Biochemist: The target is the TrmB N-terminal domain-containing transcription regulator from Thermogymnomonas acidicola: MEMPTSLLDRSASCSDFLSCLFALNATDVSVLFSLSSAKKATLDSIAEITGRDRTTVFRSLERLISAGFVTKTSSVVDGGGTRNLYSVVSEETLMETIRSRARAAVDNILEAEKRAEEELRRHLYQ

The starting nanobody, numbered sequentially along its chain, is: EVQLQASGGGLVQAGGSLRLSCAASGRTLKDAVVAWFRQAPGKEREFVTAISMRNDWTSYTDSVKGRFTISRDNAKNTVYLEMNSLKPEDTAVYYCATGLPDEDDDDSENILKVYWGQGTQVTVSS

The predicted pose of the binder on its target:
Amino acid sequence: MEMPTSLLDRSASCSDFLSCLFALNATDVSVLFSLSSAKKATLDSIAEITGRDRTTVFRSLERLISAGFVTKTSSVVDGGGTRNLYSVVSEETLMETIRSRARAAVDNILEAEKRAEEELRRHLYQ
Amino acid sequence: EVQLQASGGGLVQAGGSLRLSCAASGRTLKDAVVAWFRQAPGKEREFVTAISMRNDWTSYTDSVKGRFTISRDNAKNTVYLEMNSLKPEDTAVYYCATGLPDEDDDDSENILKVYWGQGTQVTVSS
């Protein structure tokens, strides 16, 4: 994992944090913030309120599900088909996901620092 | 049963300012995302900006960042769009939209539907 210098900037935003640690882009952030845990939405409704096409929103939802921010449920509609409904995971789950990812990133930085010290010592002082 | 009324449009010279309002009646916007879209003659409707009525999260399309500011007044069930440094390319009909649970959904799944207001014309002369 490479930590972009934007998180080291004191002006780093929530969007910078999410893009850096979860590989989410601006569209993903817009999709995420258009959702809530209290209501479910179809792909079409999300595309409509965010002003993005269905394919773009679908890919954003896949990234958000993979990151652990969004859950998908299926329901049966009239005629025997199914529809997918999307919502944000619970507040507790979301906050733990964020904390866990941040802790992992810090651990990775500390490990990289130790490896850099070892490599520099070997190459320059031995 | 929700009705959105967009108002505040008009004719303004380049470099001027306008303030649009989107007032909702029939239902509260208290936990909704409210978005502004615009449609210029011969073009598709495009996203401009959005605000969460729950927590003031905002999103702007790149072409308006730094010039437009969206805000909310939950007590008046209203969203405002302050448009500064207007350019001829900002000329369009401006629409507001919001996502609310579908009043006709008898499954009680709290499924979001997007509701649209009537447009208000903004014309920026060169």

Structural biologist: All structures and effects on binding here are computed predictions, not measurements.

Biochemist: What happens when the nanobody takes A35->Y in CDR1 and L112->R in CDR3?

Structural biologist: It is predicted to bind much more weakly, with no reliable placement on the target. Originally A35 grazes target I49, while L112 rests against target K39 and A41 and hydrogen-bonds through its backbone to K40 and S45. Arginine may be repelled by those lysines, or tyrosine may be too bulky. The starting design remains the running best.

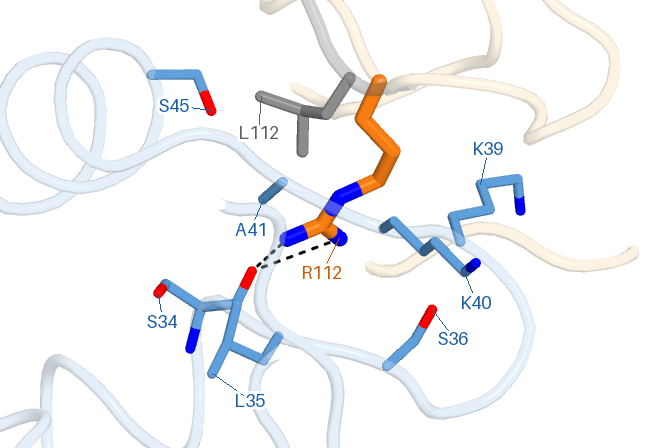
L112->R beside target K39, K40 and A41, with the old side chain gray, the new one orange and target residues blue. Dashes in these pictures mark polar contacts in a single prediction; some don't hold up in repeat predictions, and the text doesn't count them.

Biochemist: How about I111->F with L112->G, both in CDR3?

Structural biologist: Predicted binding is far weaker, and the complex is too uncertain to show new contacts. I111 normally lies against target L85, where a rigid ring may not fit. Glycine removes leucine's packing and could loosen the backbone that pairs with target K40.

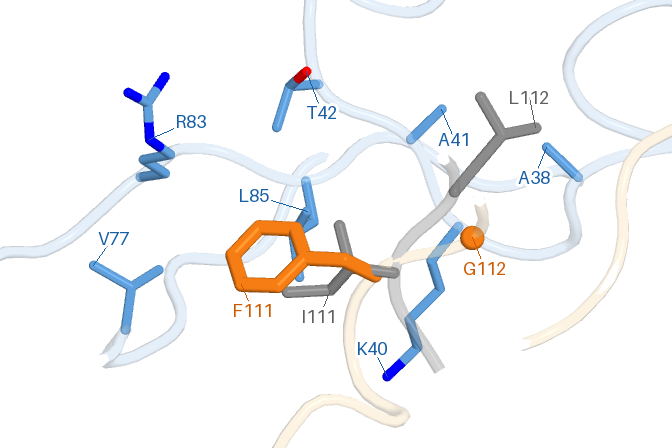
I111->F and L112->G near target K40, A41, R83 and L85.

Biochemist: And G99->Q with I111->V, also in CDR3?

Structural biologist: This variant is predicted to bind more tightly and becomes the running best. Where glycine only brushed target I49, glutamine has a side chain to lay against it. The smaller valine keeps the contact with target L85 and adds R83, which also gains a salt bridge from binder D105. Either change could be responsible.

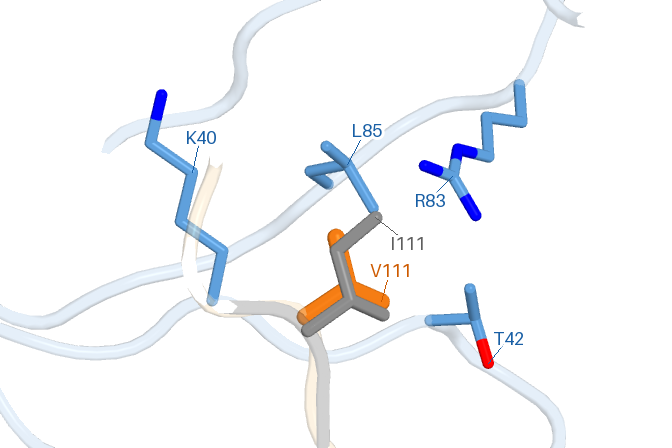
I111->V among target K40, T42, R83 and L85.

Biochemist: What do W57->K in CDR2 and L112->I in CDR3 do?

Structural biologist: They are predicted to make binding much weaker, leaving no trustworthy arrangement. W57 covers target S30 and F33, and lysine would replace that broad aromatic face with a flexible, charged chain. Isoleucine branches closer to the backbone than leucine does, which might disturb the fit against target K39, K40 and A41.

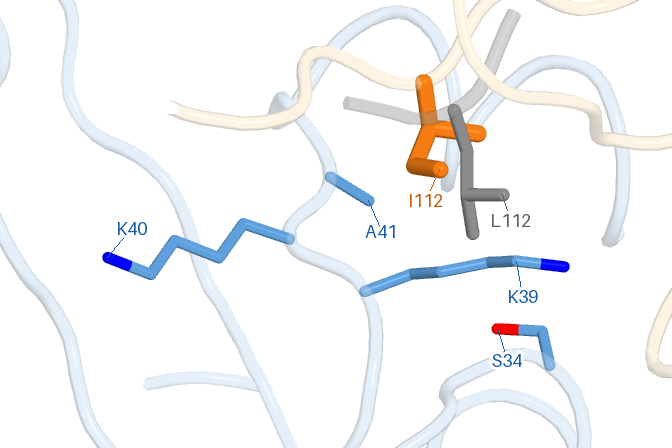
L112->I beside target S34, K39, K40 and A41.

Biochemist: What about T98->P and D107->Q in CDR3?

Structural biologist: Predicted binding is about the same, so neither is kept. Proline loses threonine's faint touch on target I49. Glutamine gives up aspartate's salt bridge with target R83 and merely skims it and S75 through D78. Elsewhere, binder V33 and F47 gain contacts around target I49 to G51, while binder F37 loses its hold there and V114 leaves target S45. The shifts may cancel out.

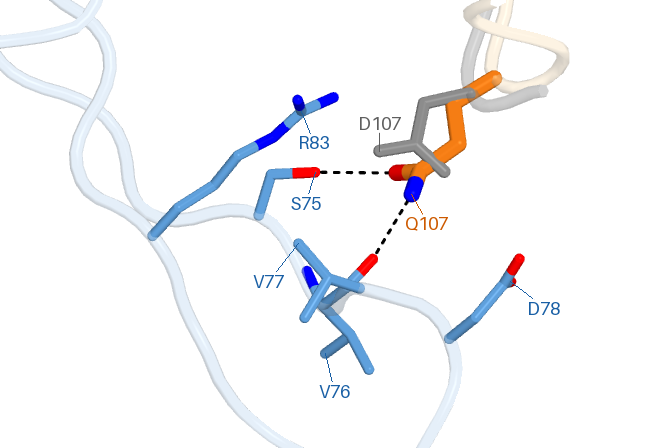
D107->Q near target S75, V76, V77, D78 and R83.

Biochemist: Suppose CDR3 takes N110->Y and V114->F.

Structural biologist: That variant is predicted to bind far more weakly, and its position on the target is unclear. In the running best, N110 leans on target K39 and forms a backbone hydrogen bond with K40. V114 nestles against S45, E48 and I49 on a target helix. A large ring at either spot could push the loop away.

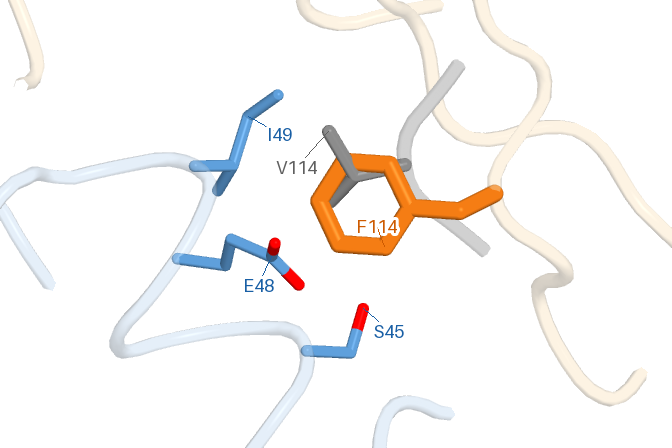
V114->F beside target S45, E48 and I49.

Biochemist: How does R54->N in CDR2 fare with E109->L in CDR3?

Structural biologist: The pair is predicted to bind more tightly, giving a new running best. Neither residue at 54 makes a lasting target contact. Leucine trades glutamate's salt bridge with target K40 for light touches on K40, S75, R83 and L85. Binder D107 loses its bridge to target R83, while binder D31's backbone hydrogen-bonds to target K39 and framework F47 meets target T50. These contacts don't clearly explain the gain.

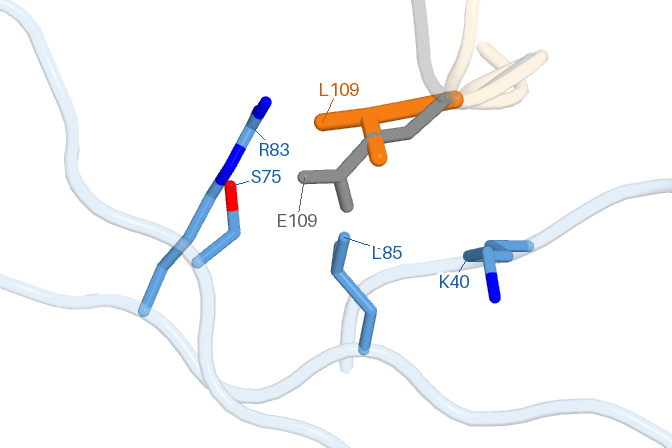
E109->L near target K40, S75, R83 and L85.

Biochemist: And A97->Q with V111->W, in CDR3?

Structural biologist: Binding is predicted to be much weaker, with no dependable complex. A97 just reaches target I49, and V111 sits against target L85. Both replacements need more room. Phenylalanine at 111 accompanied a similar drop, so that site may suit only modest aliphatic side chains.

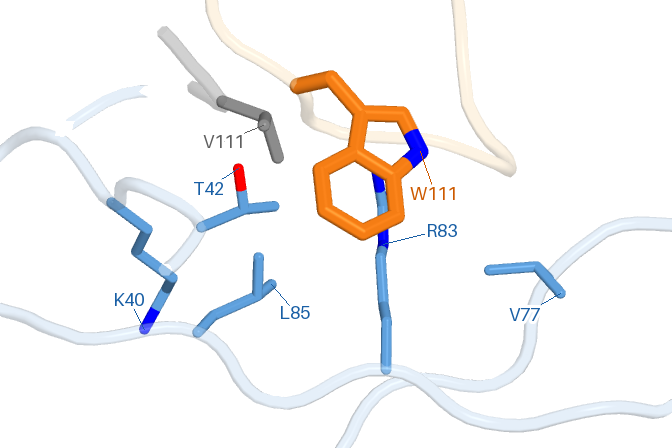
V111->W, laid onto the earlier design's pose, near target K40, V77, R83 and L85.

Biochemist: What comes of combining L112->I and V114->Y?

Structural biologist: The nanobody is predicted to bind far more weakly and finds no convincing placement. Leucine fits against target K39 and A41, and valine against the helix bearing E48. Altered branching could upset the first fit and a bulky ring the second, though the two effects can't be separated.

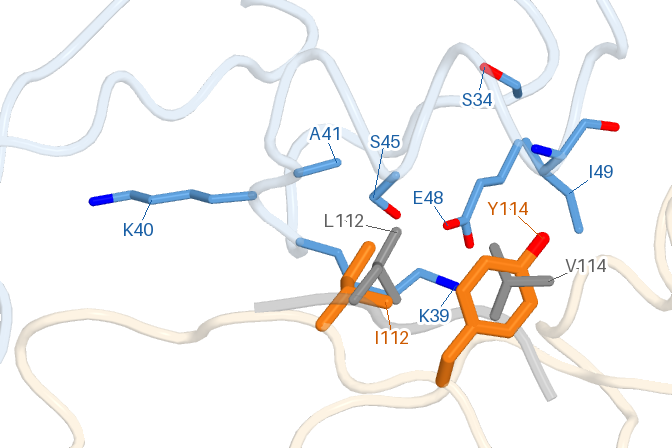
L112->I and V114->Y beside target K39, K40, A41, S45, E48 and I49.

Biochemist: What about K113->Y and V114->I in the same loop?

Structural biologist: Much weaker binding is predicted, again without a clear arrangement. K113 has no persistent target contact, and isoleucine adds just one carbon to the valine facing target S45, E48 and I49. That site may be very snug, or tyrosine may reshape the loop. The contacts don't settle it.

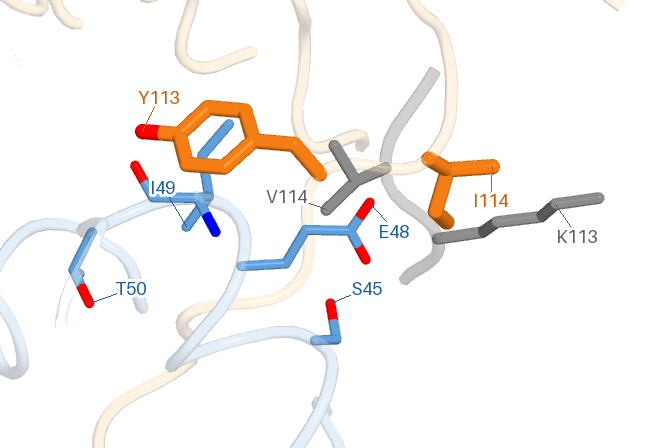
V114->I and K113->Y, laid onto the earlier design's pose, near target S45, E48, I49 and T50.

Biochemist: And L112->Y together with V114->W?

Structural biologist: This variant is predicted to bind much more weakly, and where it would sit is uncertain. Both aliphatic residues lie directly against the target, beside the backbone pairing with its K40. Large rings probably keep the loop from coming close enough to form those hydrogen bonds.

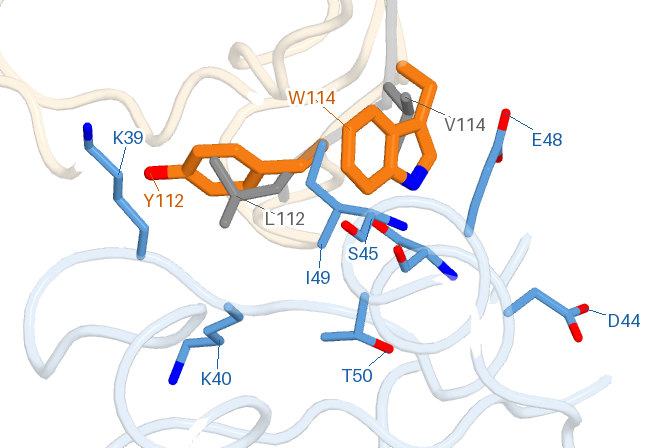
L112->Y and V114->W, laid onto the earlier design's pose, near target K39, K40, S45, E48 and I49.

Biochemist: In CDR2, what do W57->Y and S59->D do?

Structural biologist: They are predicted to make the nanobody bind more tightly, and both enter the running best. Tryptophan was by now resting only on target F33, whereas tyrosine spans V29, S30 and F33 and hydrogen-bonds to S30. Serine scarcely met target S30, but aspartate hydrogen-bonds to it and forms a salt bridge with target R52. Binder V33 and M53 also settle onto target S34 and S36, respectively. A ring on the nonpolar patch and an acid by the arginine plausibly both help.

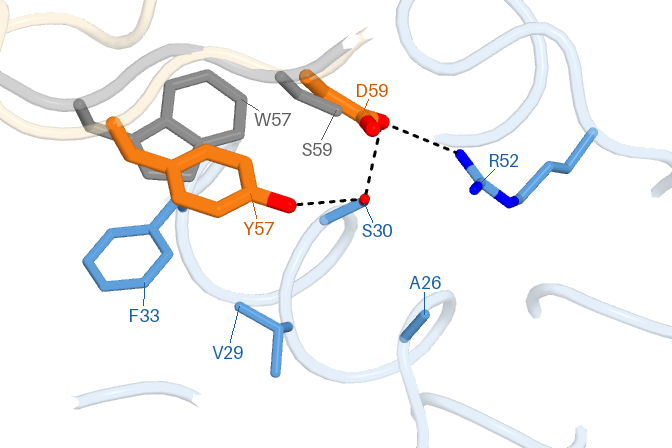
W57->Y and S59->D beside target V29, S30, F33 and R52.

Biochemist: How about N55->G in CDR2 and D107->Y in CDR3?

Structural biologist: Predicted binding is essentially unchanged, and the running best stands. Neither position holds onto the target before or after, which probably explains the tolerance for such different side chains.

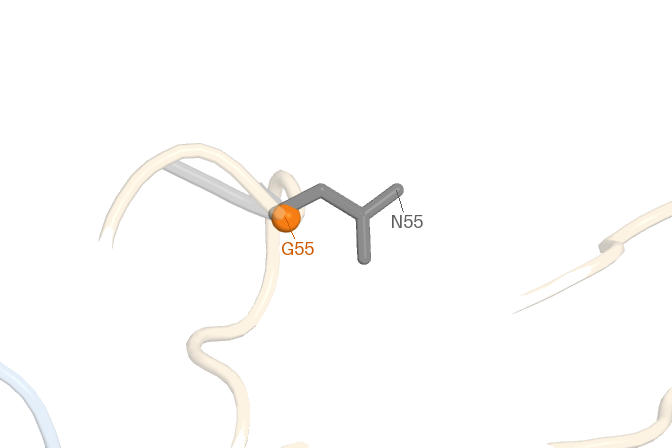
N55->G, with no target residue close enough to be drawn.

Biochemist: What happens with Y57->R and V114->A?

Structural biologist: The variant is predicted to bind far more weakly. Arginine keeps target F33 but loses V29 and S30, hydrogen bond included. Alanine retains only target E48, letting go of S45 and I49. Binder V33 and M53 lose their contacts too, and a new hydrogen bond from binder Q99 to target S45's backbone doesn't compensate. Thinner packing at both sites is a likely cause.

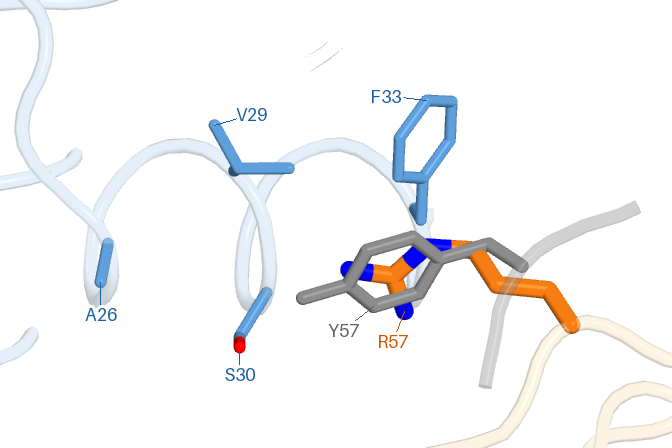
Y57->R beside target A26, V29, S30 and F33.

Biochemist: And V33->E in CDR1 with Y57->F in CDR2?

Structural biologist: The variant is predicted to bind about as tightly as the running best, so it isn't carried forward. Glutamate keeps valine's contact with target S34 and adds I49, and binder Q99 hydrogen-bonds to target S45's backbone. Phenylalanine covers target V29, S30 and F33 without tyrosine's hydrogen bond. The ring therefore seems more important than the hydroxyl, although the gains could mask a loss.

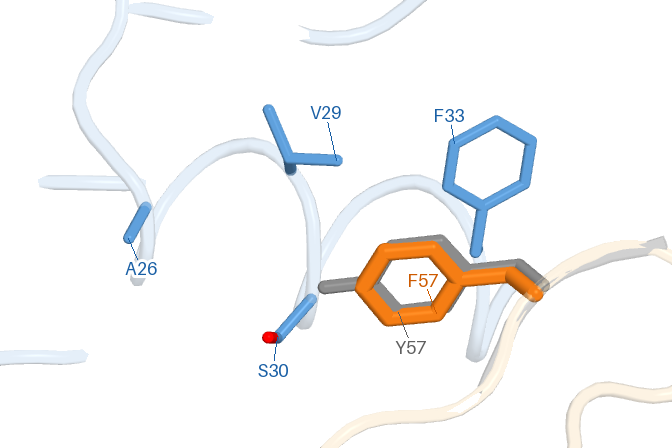
Y57->F beside target A26, V29, S30 and F33.

Biochemist: Which design is best overall?

Structural biologist: The one carrying R54->N, W57->Y, S59->D, G99->Q, E109->L and I111->V. It is predicted to bind much more tightly than the start, with a confidently modelled interface. Its sequence is: EVQLQASGGGLVQAGGSLRLSCAASGRTLKDAVVAWFRQAPGKEREFVTAISMNNDYTDYTDSVKGRFTISRDNAKNTVYLEMNSLKPEDTAVYYCATQLPDEDDDDSLNVLKVYWGQGTQVTVSS

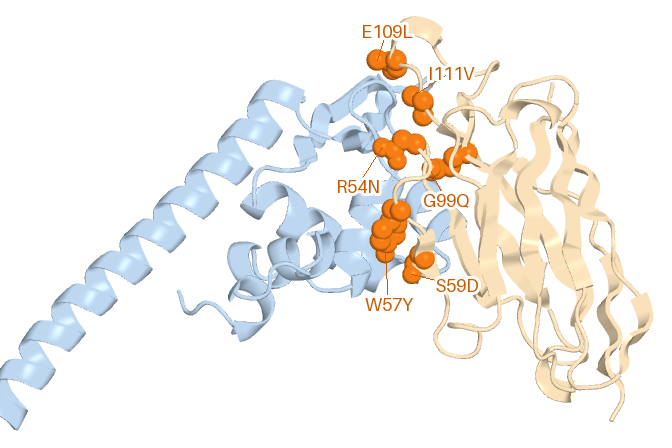
The whole final complex, with the target pale blue, the binder pale orange and side chains that differ from the start as orange spheres.

Biochemist: So what does this target want from a binder?

Structural biologist: The predictions favor a close-fitting CDR3, with N110 and L112 pairing their backbones with target K40, a compact valine at 111 against target L85, and valine at 114 against target S45, E48 and I49. Around that core, binder Q99 and framework F37 and F47 cover target I49 to G51, framework W116 hydrogen-bonds to target E48, and binder D105 pairs with target R83. In CDR2, they favor an aromatic ring at 57 over target V29, S30 and F33, and an acid at 59 facing target S30 and R52.

They disfavor positive charge at 57, large rings at 110 and 111, and every replacement tried for L112 or V114, even isoleucine. Since all changes came in pairs, these preferences are inferences from the overall pattern.